Designing a minibinder against a Flavobacterium response regulator

This site on a response regulator from an unclassified Flavobacterium poses a problem of mixed chemistry. Isoleucines, prolines and a phenylalanine lie among asparagines, a serine and several lysines, so a binder must cover greasy surface without stranding polar groups.

The target sequence is: NNIQVDLTAGQIFNVLVVDDNSINQLITKKIIEKYNYKCTVVDSGLAALEMLDTLQFDVILMDINMPVMNGFETTRRIRRKGINTSIIALTAFDKEEISEEAIAAGINDILIKPFAPALLVKTINQLIYKVAEGPLV

The starting binder, 82 residues long, is: MKIKKGLIILNKKEAEKVMELIIEEYPDIKKEITKNKEEYKKILDENPQQIAQWLNFFKDNENFSEELKEYLKENGFLEEEQ

Every structure and binding outcome here comes from a predictive model rather than an experiment. Each step mutates the running best, initially the starting binder, and is compared with it.

Step 1. D28Q, E32L and Q49D change binder Asp28, which forms a salt bridge with target Lys30; Glu32, which hydrogen-bonds to target Ser22; and Gln49, which grazes target Pro114. Which way does predicted binding move? Result: Sharply downward. The model cannot place the binder reliably. Losing a salt bridge and a hydrogen bond together may be responsible.

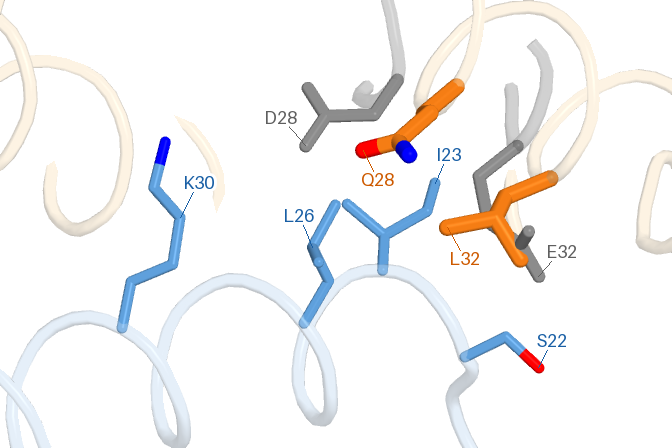
E32L and D28Q near target Ser22, Ile23, Leu26 and Lys30, with old side chains gray, new ones orange and target residues blue. Throughout, dashed lines are the polar contacts of just the one model drawn; the text goes by what most predictions agree on, which may be fewer bonds.

Step 2. N36D, F57A and N61Y alter binder Asn36, bonded to target Ser22; Phe57, against target Ile31, Phe115, Pro117 and Leu120; and Asn61, against target Ile31 and Lys34. What do they do to predicted affinity? Result: They lower it. No dependable arrangement emerges, perhaps because alanine cannot cover the ring's hydrophobic patch.

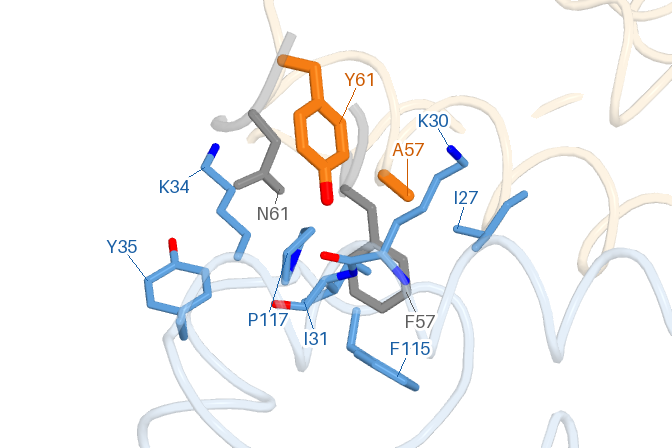
F57A and N61Y with target Ile31, Lys34, Phe115 and Pro117.

Step 3. K5N, N56Q and N61Q replace binder Lys5, which has no lasting contact; Asn56, which skims target Pro114, Phe115 and Pro117; and Asn61, beside target Ile31 and Lys34. Do they help or hurt? Result: They help predicted binding, and this becomes the running best. Gln56, with its longer reach, settles on target Pro117, while Gln61 only brushes target Lys34 and Asn5 stays free. Elsewhere, binder Glu39 and Ile43 engage target Ser22 and Asn21, and Phe57 trades target Phe115 and Leu120 for Lys34. The benefit may come from this reseating.

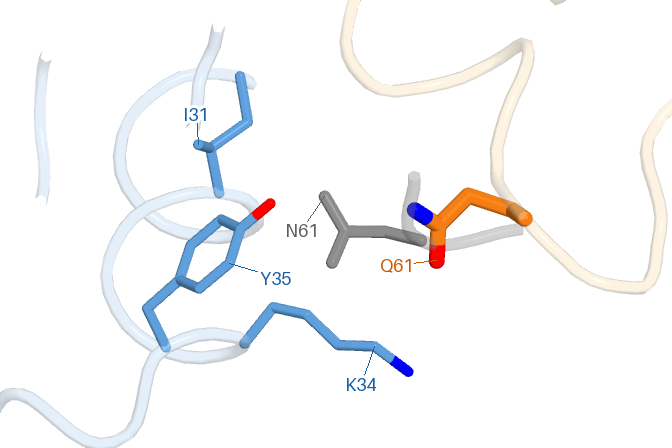
N61Q with target Ile31, Lys34 and Tyr35.

Step 4. I29V, Q50R and Q56E affect binder Ile29, on target Ile27 and Lys30; Gln50, hydrogen-bonded to target Asn24 and Lys113; and Gln56, on target Pro117. Is the binder likely to be stickier? Result: No, it is predicted to be much less sticky. Its placement becomes uncertain. One suspect is arginine's positive charge beside target Lys113.

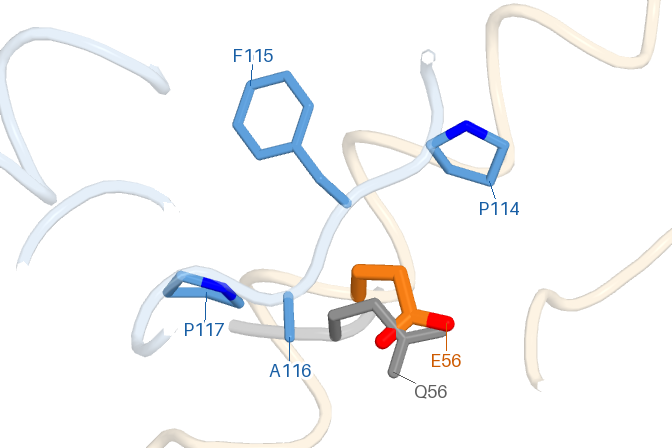
Q56E with target Pro114, Phe115, Ala116 and Pro117.

Step 5. E32F, Q49S and Q50L replace binder Glu32, bonded to target Ser22; Gln49, resting on target Pro114; and Gln50, bonded to target Asn24 and Lys113. Does the variant gain or lose affinity? Result: It loses a great deal of predicted affinity. Phe32 keeps glutamate's packing and Leu50 still meets target Asn24, but neither side chain can hydrogen-bond. Ser49 just reaches target Ala92. Packing alone seems a poor substitute for the polar bonds.

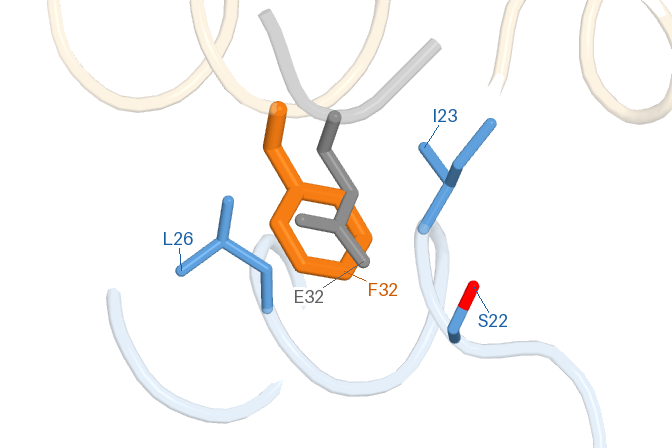
E32F with target Ser22, Ile23 and Leu26.

Step 6. L7Y, E32D and E39D change binder Leu7, on target Phe115 and Ala116; Glu32, bonded to target Ser22; and Glu39, bonded to target Asn21 and Ser22. In which direction does binding go? Result: Steeply downward in the prediction. The model settles on no clear complex. Asp32 may be too short, or Tyr7 too bulky.

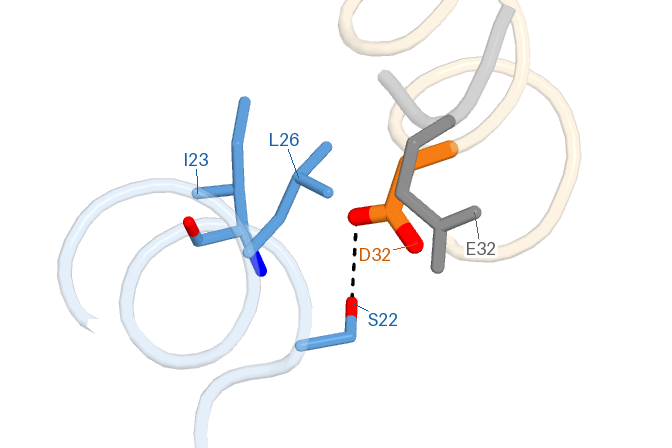
E32D with target Ser22, Ile23 and Leu26.

Step 7. I29T and Q53F replace binder Ile29, against target Ile27 and Lys30, and Gln53, which covers target Pro114 and Phe115 and bonds to the latter's backbone. What happens to affinity? Result: The computed affinity falls greatly. Thr29 shifts to target Ile23, and Phe53 adds target Ile27 but loses the backbone bond. Binder Gln56 and Phe57 leave target Pro117 and Lys34, suggesting that the ring may displace their helix.

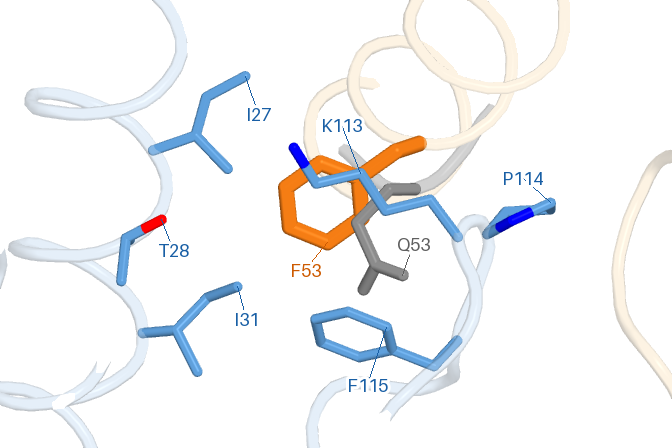
Q53F with target Ile27, Ile31, Pro114 and Phe115.

Step 8. I9V, E32Q and I43Y alter binder Ile9, on target Pro114; Glu32, on target Ser22, Ile23 and Leu26; and Ile43, on target Asn21. Help or harm? Result: They hurt modelled binding. Tyr43 gains a hydrogen bond to target Asn24, but Val9 loses contact and Gln32 retains only target Leu26. Binder Asn36 also releases target Ser22, so the new bond probably fails to repay the disruption around that serine.

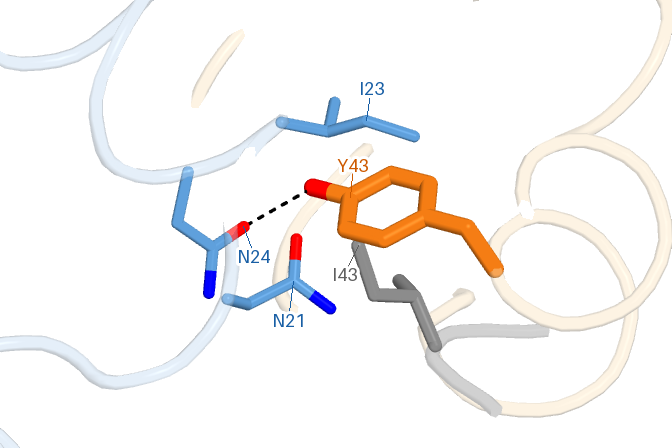
I43Y with target Asn21, Ile23 and Asn24.

Step 9. E39D and D60E swap acids at binder Glu39, which bonds to target Asn21 through backbone and to both backbone and side chain of target Ser22, and at Asp60, which has no stable partner. Is this likely to be stickier? Result: Yes, it is predicted to be stickier and becomes the running best. Asp39 preserves those bonds, and Glu60 stays free. Binder Ile43 gains target Ile23, although Gln50 and Trp54 lose their bonds to target Asn24. The contacts do not clearly explain the gain, but E39D alone seems unlikely to explain step 6.

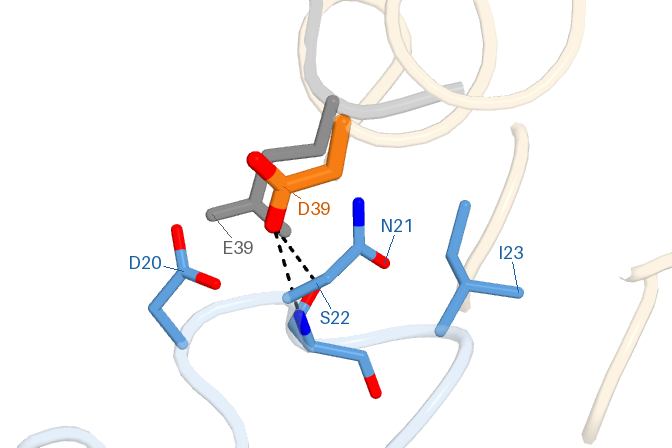
E39D with target Asp20, Asn21, Ser22 and Ile23.

Step 10. D39I, F58T and Q61R change binder Asp39, bonded to target Asn21 and Ser22; Phe58, on target Ile27; and Gln61, brushing target Lys34. Is affinity gained or lost? Result: Much is predicted to be lost. No trustworthy binding geometry appears. Removing both a hydrogen-bond acceptor and a hydrophobic ring could account for that.

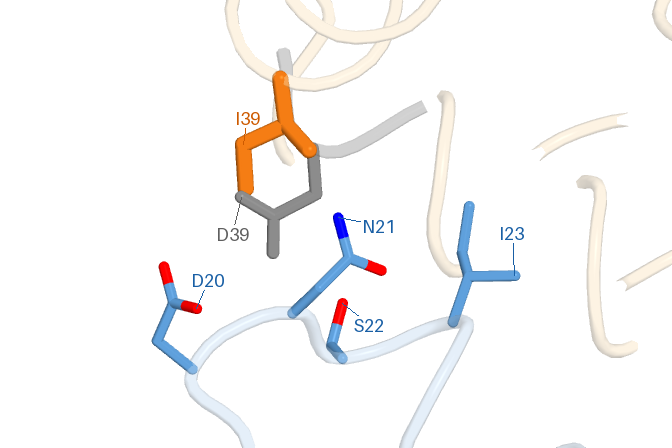
D39I with target Asp20, Asn21, Ser22 and Ile23.

Step 11. D39L, Y40N and F58H replace binder Asp39, at target Asn21 and Ser22; Tyr40, on target Ile23; and Phe58, on target Ile27. Does binding move up or down? Result: Far down, by the model's estimate. Leu39 merely grazes target Ser22, and Asn40 and His58 hold no regular contact. The chemistry looks reversed, with grease facing serine and polar groups offered to isoleucines.

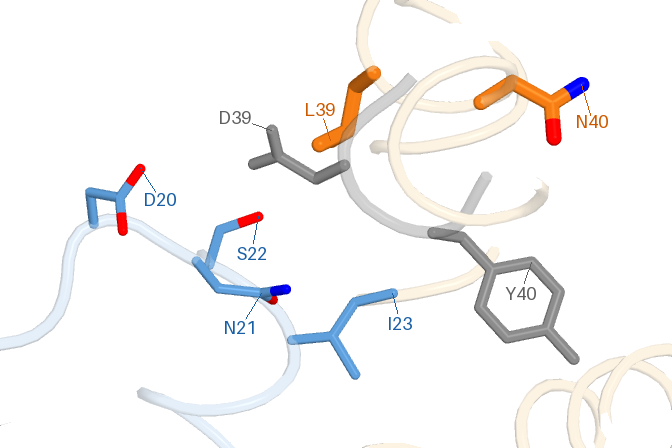
D39L and Y40N with target Asp20, Asn21, Ser22 and Ile23.

Step 12. I43S and Q50E change binder Ile43, against target Asn21 and Ile23, and Gln50, now lightly touching target Asn24 and Lys113. What does this do to affinity? Result: It lowers predicted affinity markedly. Glu50 bonds to target Asn24 and forms a salt bridge with Lys113, but also approaches the target's negative Asp63. Ser43 gives up most of isoleucine's packing. Repulsion, lost packing or both may outweigh the new bonds.

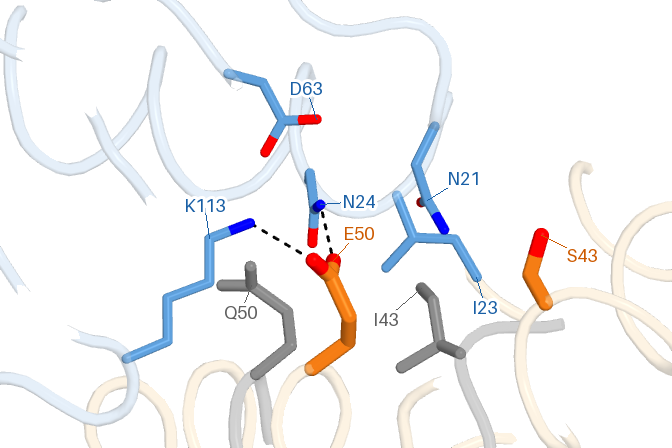
Q50E and I43S with target Asn21, Ile23, Asn24, Asp63 and Lys113.

Step 13. I29V and Q49E alter binder Ile29, spanning target Leu26, Ile27 and Lys30, and Gln49, at the edge of target Pro114. Do they help or hurt? Result: They are predicted to hurt. Val29 keeps only target Ile27, Glu49 moves to target Ala92, and binder Asp39 loses target Asn21 and the Ser22 backbone. Valine may be too small to span this patch.

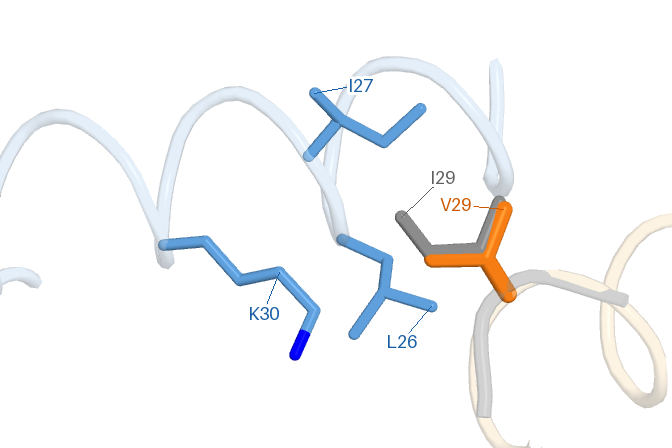
I29V with target Leu26, Ile27 and Lys30.

Step 14. Q49F, Q53W and F57L replace binder Gln49, near target Pro114; Gln53, bonded to the backbone of target Phe115; and Phe57, on target Ile31 and Lys34. Is the binder likely to be stickier? Result: No, the model expects it to be far less sticky. Phe49 finds no partner, Trp53 packs without the hydrogen bond, and Leu57 meets target Ile31 and Pro117 but not Lys34. The added bulk apparently buys little useful contact.

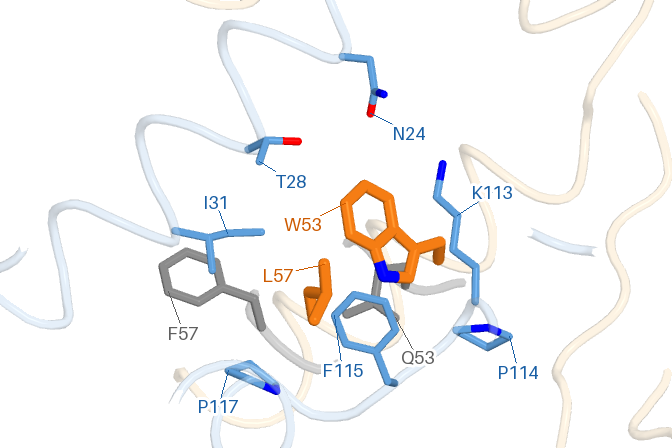
Q53W and F57L with target Ile31, Pro114, Phe115 and Pro117.

Step 15. I33V, D39Q and Q49S change binder Ile33, on target Ile23; Asp39, bonded to target Asn21 and Ser22; and Gln49, skimming target Pro114. Does affinity rise or fall? Result: The variant loses predicted affinity. Val33 and Gln39 keep the same partners, while Ser49 brushes target Ala92, Lys113 and Pro114. These contacts leave the decline unexplained.

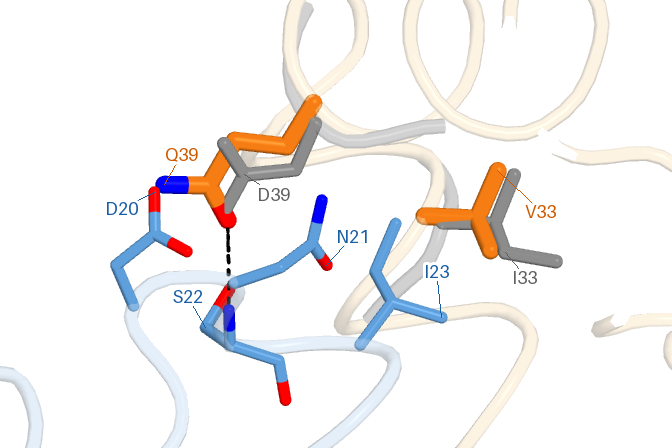
D39Q and I33V with target Asp20, Asn21, Ser22 and Ile23.

Step 16. I43M and F57L replace binder Ile43, on target Asn21 and Ile23, and Phe57, on target Ile31 and Lys34. Which way does binding shift? Result: Downward, with a large predicted deterioration. Met43 only grazes target Asn21 and Asn24, and Leu57 has no sustained contact. Both remain hydrophobic, so shape probably matters too.

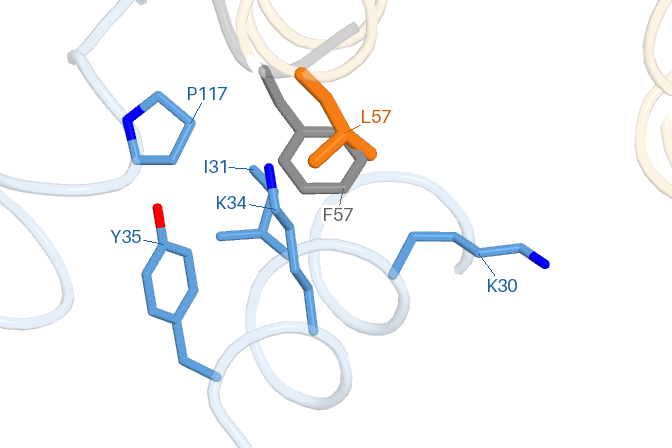
F57L with target Lys30, Ile31, Lys34, Tyr35 and Pro117.

Step 17. L7V, I9M and Q53M change binder Leu7 and Ile9, both now without regular contacts, and Gln53, which lies on target Pro114 and Phe115 and bonds to the latter's backbone. What do they do to affinity? Result: They raise predicted affinity, and all are kept. Val7 packs against target Pro114, Phe115 and Ala116, while Met9 stays free. Met53 gives up the hydrogen bond but extends to target Lys113. Binder Lys4 meets target Pro114, and Asn5 bonds to the backbone of target Ile112 and Pro114. Docking of this binder loop plausibly drives the gain. The lost bond alone therefore seems an inadequate explanation for steps 7 and 14.

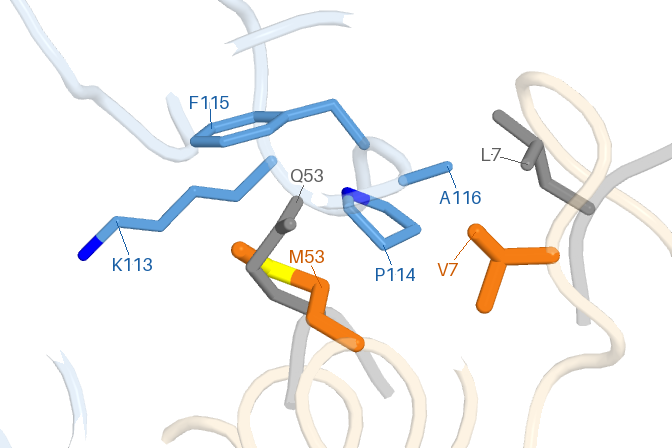
Q53M and L7V with target Lys113, Pro114, Phe115 and Ala116.

The best design overall comes from step 17 and carries K5N, L7V, I9M, E39D, Q53M, N56Q, D60E and N61Q. It is predicted to bind far better than the start, with a confidently modelled interface.

Its sequence is: MKIKNGVIMLNKKEAEKVMELIIEEYPDIKKEITKNKEDYKKILDENPQQIAMWLQFFKEQENFSEELKEYLKENGFLEEEQ

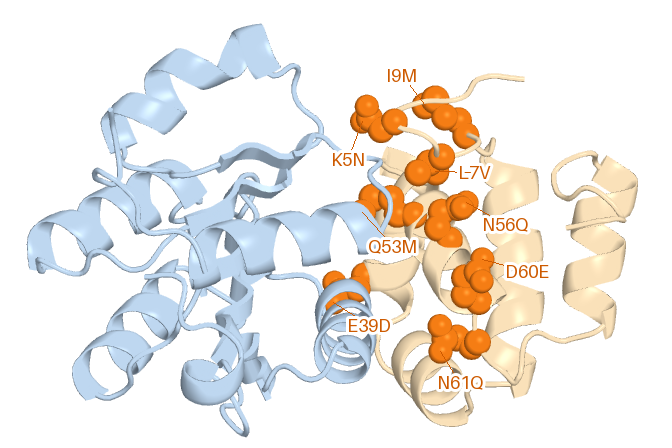
The final complex, with target pale blue, binder pale orange and side chains that differ from the start as orange spheres.

What does this target want? Since mutations always come in groups, each preference is an inference. Around target Asn21 and Ser22, the predictions favor hydrogen bonding from binder Glu32, Asn36 and Asp39. Across target Ile23, Ile27 and Ile31, they favor well-fitted hydrophobes: isoleucines at binder positions 29, 33 and 43, and the rings of Trp54, Phe57 and Phe58. Binder Asp28 pairs with target Lys30, while neutral, polar Gln50 suits the space by target Lys113 and Asp63. Along target Ile112 to Pro117, they favor Asn5 for backbone bonds, compact Val7, flexible Met53 and Gln56.

The predictions argue against greasy side chains at binder positions 32, 39 and 50, a charge at 50, large rings at 53, and smaller side chains at 29, 57 and 58.